How does a protein get a grip on a surface that is greasy in one place and charged right beside it? Aromatic rings favor nonpolar company, while charged groups need polar partners to make up for any water they lose. The site here, on a bacterial DUF4911 domain-containing protein, mixes both kinds of chemistry across helix, strand and loop, and the binder facing it is a nanobody. Every structure and outcome below comes from computer prediction, with nothing measured at the bench.

The target sequence: MLFEQGKKSEFLMKQDQLVHTIIRVPKEESAFVYFTLEANEGLSFYSTLEESLGQGYRDIVIKTHTSLEAELDHLMEVLGKEINFEVKLRETIEDA

The starting nanobody: EVQLQASGGGLVQAGGSLRLSCAASGSITSNTIMAWYRQSPGKERELVAKSLGDRTDYADSVKGRFTISNDAAKNTVDLQMNSLKPEDTAVYYCNALFIIITDDEIVKRRVWGQGTQVTVSS

A model of the two together, with the target as the first chain:
Amino acid sequence: MLFEQGKKSEFLMKQDQLVHTIIRVPKEESAFVYFTLEANEGLSFYSTLEESLGQGYRDIVIKTHTSLEAELDHLMEVLGKEINFEVKLRETIEDA
Amino acid sequence: EVQLQASGGGLVQAGGSLRLSCAASGSITSNTIMAWYRQSPGKERELVAKSLGDRTDYADSVKGRFTISNDAAKNTVDLQMNSLKPEDTAVYYCNALFIIITDDEIVKRRVWGQGTQVTVSS
């Protein structure tokens, strides 16, 4: 580990953090998004539906451990080659 | 509701072939993600192959040697394993992720089959 004594204590108290991403896709492409994100262990995701009436899209929530952010970026690139999607939100949150 | 039954495992010499089959008791649709996972002793379970309709993807360690295929008439998902190596020795599990898409929600249900042992001798 690359820790100094005092910084090691602070690092060990750091909780797991997640990259919280919301993307908007055409609703008929939702299964392909999940197929693309069906990944090795450690990647977590779930969907959030808009309460708006009759929308032709879905907002998909993807939560990824920060240690897997590079893998997430690669999957987003692969996804973008097949479908159009919009990133509605991307932030780092504490793992709840 | 839906159950998965994996079969086709066994003992084979290196360089040999096996075909695994995963039979589903319910309908597999174009929104059903079918997958094969494997777990070797002392290792974590890993994805081997996945399919969604005609789309397929593979772990790097098996690309060119394994082929996942769907048979809608038989309601099965098969894994053809060629050029088998000792490191392919594992318990193989089939998995289905059923996705139901409505205007108001997406419902996801994951079902696992029981494992089938594949042993590749050198």

Residues are numbered sequentially along each chain, without an antibody numbering scheme. At the start, the binder's Ile33 in CDR1, Leu52 in CDR2 and Ile99 in CDR3 lie against a target helix carrying Ala31, Phe32, Tyr34 and Phe35. The binder's Tyr37, Lys50 and Arg110 gather around the target's Glu38. Each candidate is built from the best design so far, called the reference, and compared with it.

By the model's reckoning, the T102D variant is a stronger binder than the starting design. Thr102 in CDR3 makes a backbone hydrogen bond to the target's Arg58, and Asp102 makes the same one. An acid near an arginine might be electrostatically helpful, but no salt bridge appears, so the contacts leave the gain unexplained. This candidate becomes the reference.

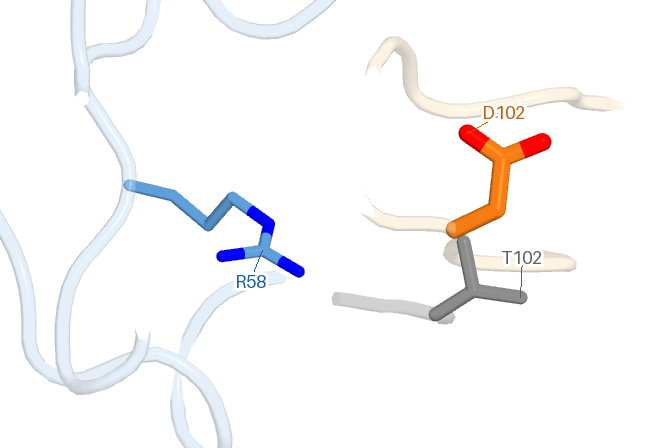
T102D beside the target's Arg58, with the old side chain in gray, the new one in orange and target residues in blue. Throughout, dashed lines are the polar contacts of just the one model drawn; the text follows the consensus of the predictions, so the two can differ.

T56Y leaves the predicted hold on the target about as it was. Position 56 in CDR2 only grazes the target's Phe35, whether it carries threonine or the much larger tyrosine. Elsewhere, the binder's Glu105 meets the target's Leu49 and its Lys108 hydrogen-bonds to the backbone of the target's Phe45, with no net benefit. The reference keeps Thr56.

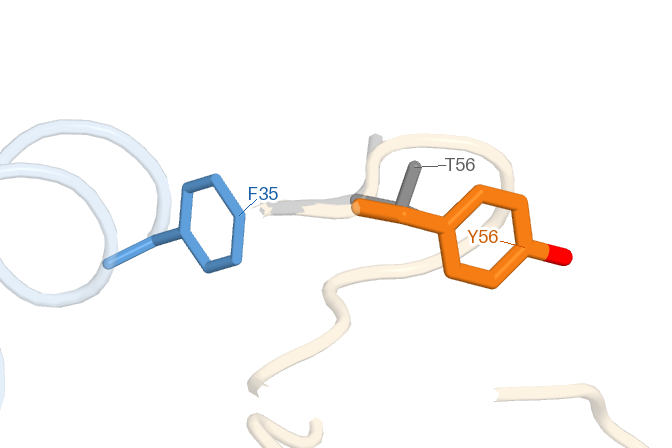
T56Y and the target's Phe35.

In this model, I99V appears to leave the nanobody better at binding. Ile99 in CDR3 rests against the target's Ala31 and Tyr34. Valine, one carbon smaller, keeps those contacts and adds Ser30, while the binder's Leu97 now reaches Tyr34 too. Trimming the side chain may let the loop settle closer to the helix. Val99 is carried forward.

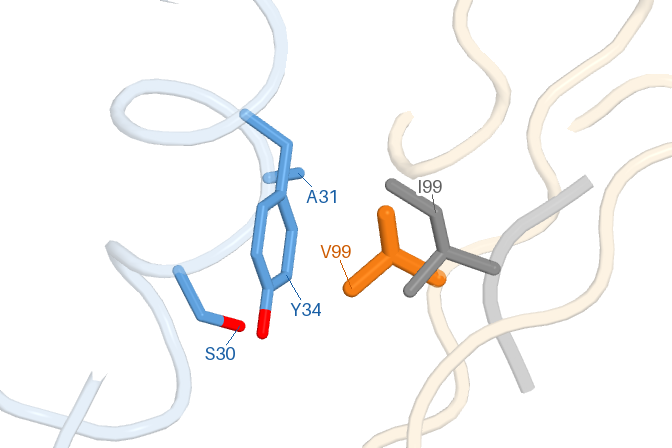
I99V with the target's Ser30, Ala31 and Tyr34.

My guess from the prediction is that R55P/D104S weakens binding severely. In the reference, Arg55 in CDR2 lies across the target's Phe32 and Phe35, and Asp104 in CDR3 touches its Gly54. The candidate cannot be placed on the target with any confidence, so there are no new contacts to read. Proline would give up arginine's long reach over the rings and constrain the backbone, but the serine could also be responsible. Both replacements are dropped.

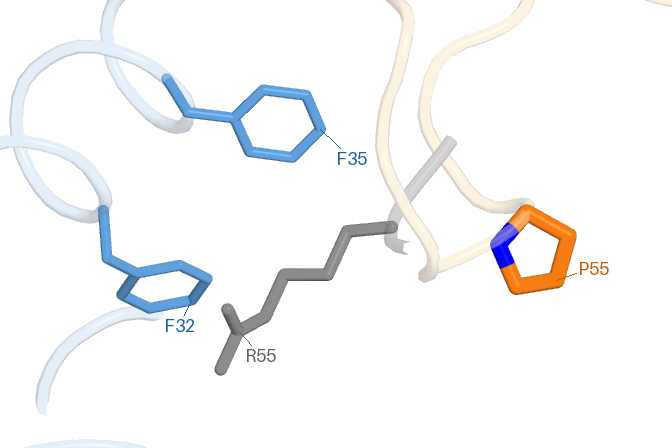
R55P, with the variant laid onto the earlier design's pose, near the target's Phe32 and Phe35.

Variant V107P/K108L behaves in the model as an improved binder. Val107 in CDR3 only skims the target's Tyr34, Leu53 and Arg58, whereas Pro107 sits against its Ser47. Next door, Leu108 takes over lysine's contacts with the target's Tyr34 and Tyr46. Proline may steady the loop, and leucine offers the rings a nonpolar surface with no charge to accommodate. Their contributions cannot be separated, and both enter the reference.

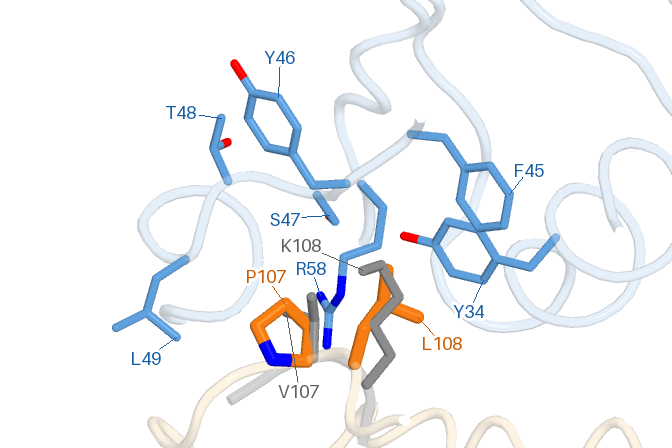
V107P/K108L among target residues including Tyr34, Tyr46 and Ser47.

Should L52I/L97D be made, recognition of the target is predicted to deteriorate sharply. Leu52 in CDR2 nestles against the target's Ala31, Phe32 and Phe35, and Leu97 in CDR3 against Tyr34 and Phe45. With both replaced, the model finds no convincing arrangement of the complex. A carboxylate among aromatic rings is a likely liability, though isoleucine's different branching could hurt as well. Both leucines stay.

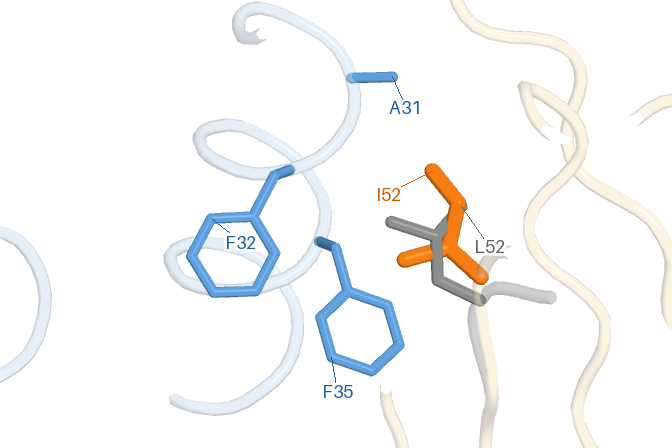
L52I with the target's Ala31, Phe32 and Phe35.

As the model reckons it, the E105D variant is about as good a binder as the reference. Glu105 in CDR3 just brushes the target's Leu49, and the shorter aspartate brushes Leu53 instead. The charge is unchanged and neither contact is substantial, which probably explains the indifference. Glu105 remains.

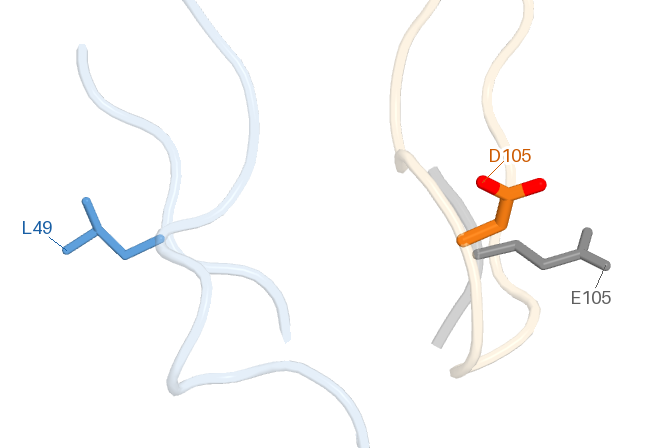
E105D near the target's Leu49.

F98L leaves the computed grip on the target essentially unchanged. Although position 98 in CDR3 lies between two residues that touch the target, neither phenylalanine nor leucine makes a lasting contact there. Neighboring side chains in an extended chain often point in opposite directions, so being next to a contact need not mean sharing it. The reference keeps Phe98.

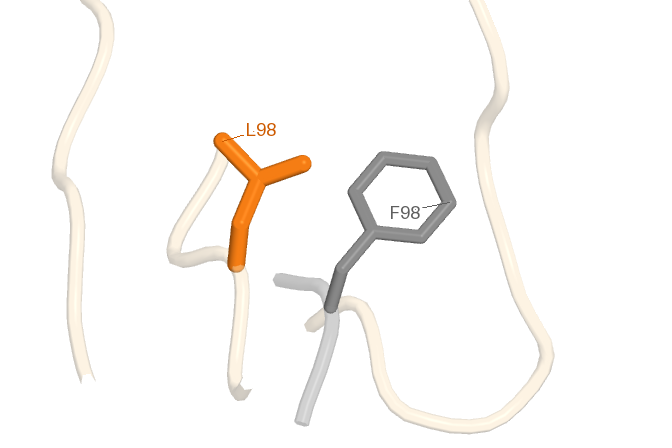
F98L, with no target residue close enough to be drawn.

L52N appears, in this model, to make the nanobody worse at binding. Of leucine's partners on the target, asparagine keeps Phe35 but loses Ala31 and Phe32. The binder's Ile101 also stops leaning on the target's Lys27. Asparagine has a similar outline to leucine, but its polar amide is probably a poor match for a patch of methyl and phenyl groups. Leu52 is retained.

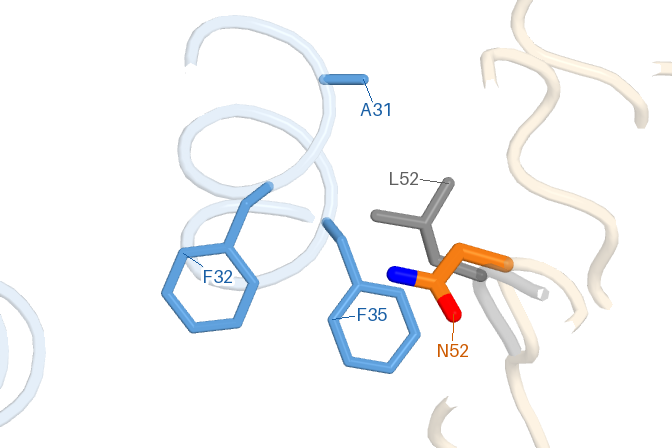
L52N facing the target's Ala31, Phe32 and Phe35.

Going by the prediction, my guess is that L97A weakens binding. The binder's leucine spans the target's Tyr34 and Phe45, while alanine has no consistent contact with the target at all. No charge is introduced this time, so simply removing the nonpolar bulk seems enough to do harm. Leu97 stays in place.

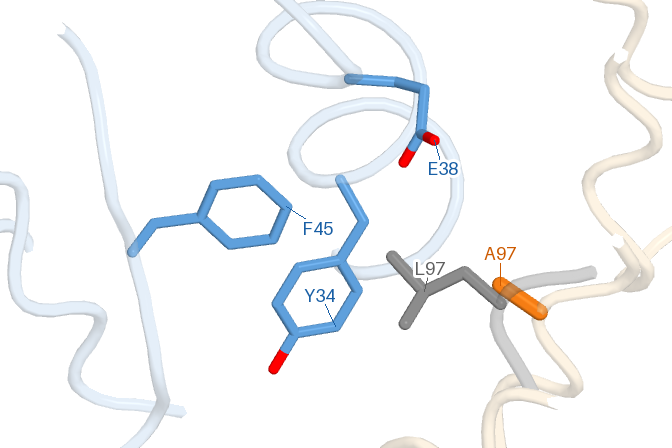
L97A with the target's Tyr34, Glu38 and Phe45.

Variant L108R behaves as a compromised binder in the model. Locally, arginine looks productive: it keeps leucine's contacts with the target's Tyr34 and Tyr46, and adds hydrogen bonds to Tyr34 and the backbone of Tyr46. However, the binder's Leu97 loses the target's Phe45, and its Ile101 loses both packing and a backbone hydrogen bond with the target's Lys27. The long, charged side chain may unsettle the rest of CDR3, costing more than its new bonds repay. The reference keeps Leu108.

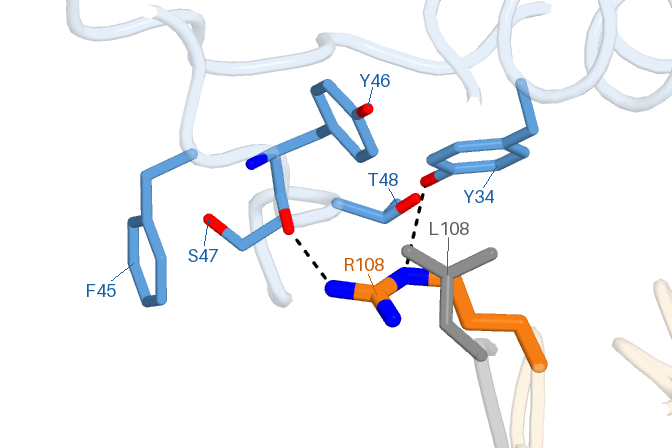
L108R among target residues including Tyr34, Phe45 and Tyr46.

If R110Y is made, recognition of the target is expected to decline. Arg110 in CDR3 forms a salt bridge with the target's Glu38. Tyrosine still lies against that glutamate and hydrogen-bonds to it, but the charge pairing is gone, as is the contact between the binder's Leu97 and the target's Phe45. A neutral hydrogen bond seems an incomplete substitute here, and Arg110 stays.

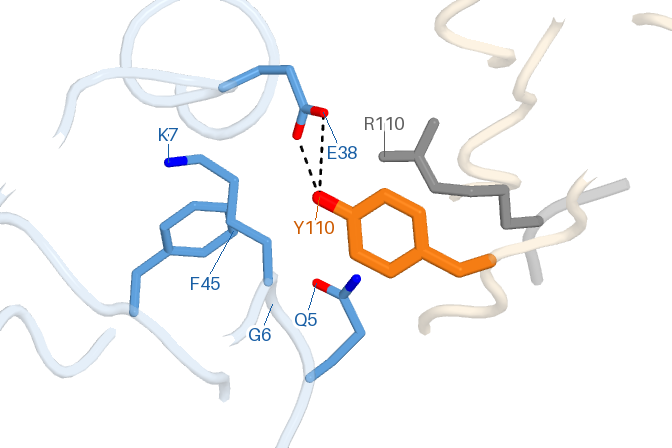
R110Y with target residues including Glu38 and Phe45.

By the model's estimate, the L52V variant is a weaker binder than the reference. Like asparagine, valine touches the target's Phe35 and misses Ala31 and Phe32. The binder's Asp104 gains a salt bridge to the target's Lys27, a contact with Leu53 and a hydrogen bond to the backbone of Gly54, yet these do not compensate. Since valine is nonpolar, position 52 apparently needs leucine's reach and shape as well as its greasiness. The replacement is set aside.

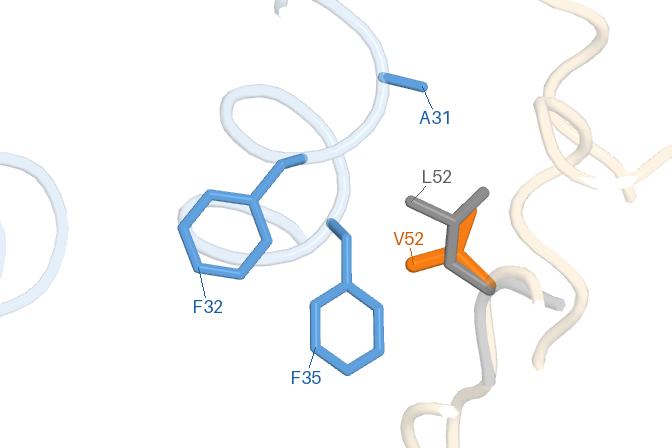
L52V facing the target's Ala31, Phe32 and Phe35.

D102T leaves the modelled hold on the target much as it was. In the current reference, Asp102 makes only glancing contact with the target's Arg58. Restoring threonine brings back the backbone hydrogen bond, and the binder's Asp103 picks up the target's Leu53. The earlier advantage of aspartate is no longer evident, perhaps because other CDR3 replacements have changed its surroundings. With nothing gained, Asp102 remains.

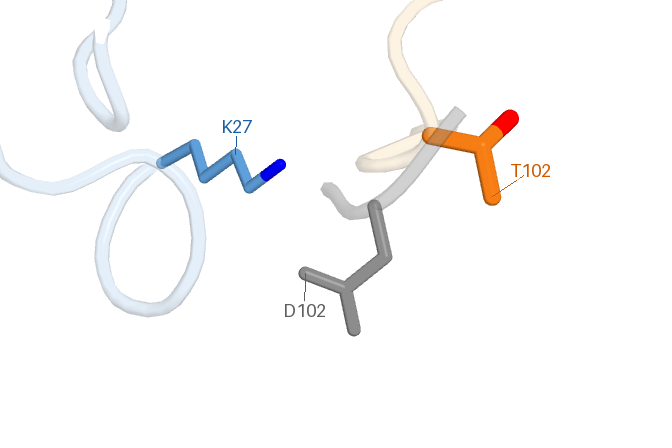
D102T with the target's Lys27.

In this model, K50Y appears to leave the nanobody far worse at binding. Lys50 in CDR2 lies along the target's Phe35 and Glu38 and hydrogen-bonds to the backbone of Phe35, Thr36 and Glu38. With tyrosine, no reliable complex emerges. Lysine's ammonium group can serve several carbonyl oxygens near the end of a helix at once, a job that a rigid ring with one hydroxyl is unlikely to manage. Lys50 is kept.

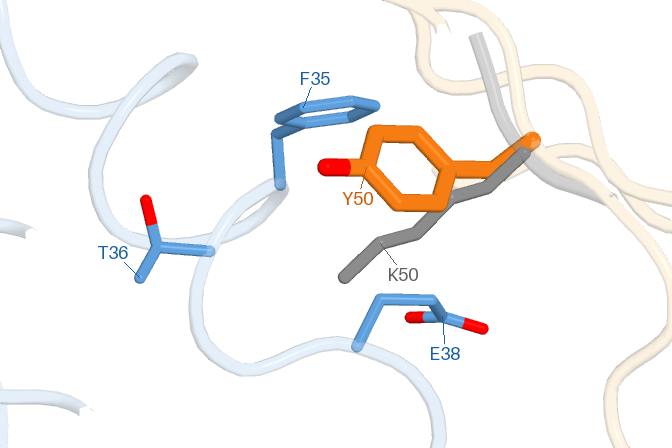
K50Y, with the variant laid onto the earlier design's pose, beside the target's Phe35, Thr36 and Glu38.

My guess, following the model, is that D102A leaves binding about the same. Alanine grazes the target's Arg58 just as aspartate does, and the binder's Ile101 loses its backbone hydrogen bond to the target's Lys27 without an evident penalty. With aspartate, threonine and alanine faring alike, this side chain seems to matter little in the present loop. The reference is unchanged.

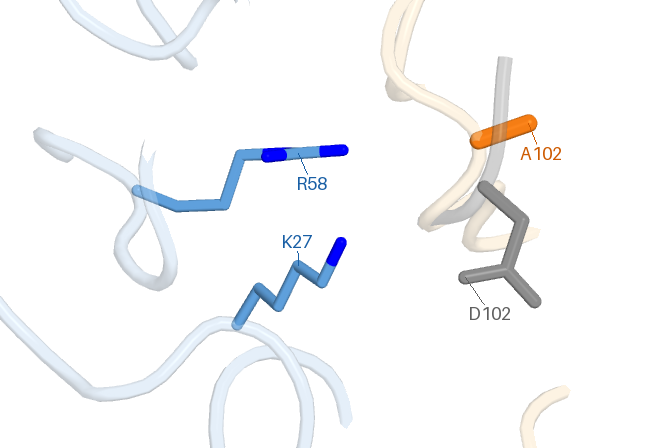
D102A with the target's Lys27 and Arg58.

Variant R110N behaves as a poorer binder in the prediction. Short, neutral asparagine loses the salt bridge to the target's Glu38 and finds no stable partner. The binder's Tyr37 and Leu97 also part from the target's Ala39 and Phe45 respectively, and a new salt bridge from its Asp104 to the target's Arg58 does not make up the difference. Together with the tyrosine result, this suggests that position 110 benefits from a positive charge with long reach. Arg110 is retained.

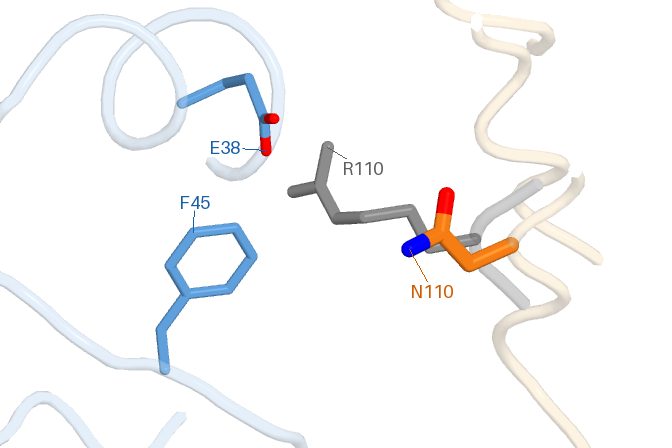
R110N with the target's Glu38 and Phe45.

The best design overall carries I99V/T102D/V107P/K108L, all in CDR3. It is predicted to bind far better than the starting nanobody, although the modelled interface is only moderately confident.

Its sequence: EVQLQASGGGLVQAGGSLRLSCAASGSITSNTIMAWYRQSPGKERELVAKSLGDRTDYADSVKGRFTISNDAAKNTVDLQMNSLKPEDTAVYYCNALFVIIDDDEIPLRRVWGQGTQVTVSS

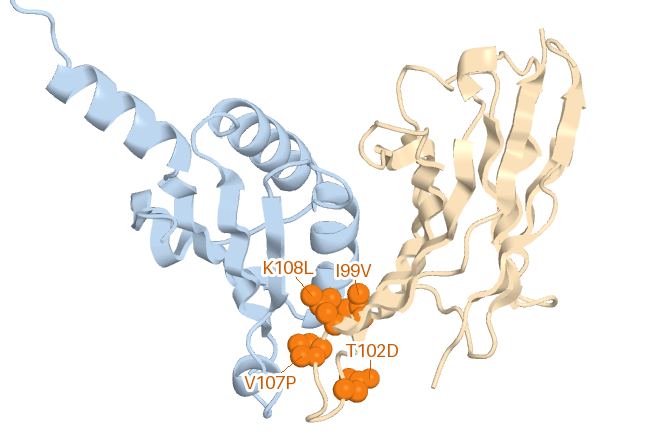
The whole final complex, with the target in pale blue, the binder in pale orange and the side chains that differ from the start as orange spheres.

What the predictions favor against this target is well-fitted nonpolar cover for its aromatic rings. On the binder, that means leucine at 52 for the target's Ala31, Phe32 and Phe35, leucine at 97 for Tyr34 and Phe45, and a compact valine at 99 against the helix. Pro107 and Leu108 are favored as a pair, meeting the target's Ser47, Tyr34 and Tyr46. The binder's Ile33 and Arg55 also cover rings, with Arg55 adding a salt bridge to the target's Glu82, though neither is tested alone.

Around the target's Glu38, the predictions favor long, positively charged side chains: the binder's Lys50 for the backbone carbonyls and Arg110 for the carboxylate. The binder's Ile100 and Ile101 add backbone hydrogen bonds to the target's Arg58, while its positions 56, 98, 102 and 105 tolerate the alternatives tried in the improved designs. The changes to avoid are shortening the leucines at 52 or 97, making them polar, putting arginine at 108, and trading Lys50 or Arg110 for a neutral residue. In these models, an extra hydrogen bond or salt bridge elsewhere does not make up for a poorer fit against the rings.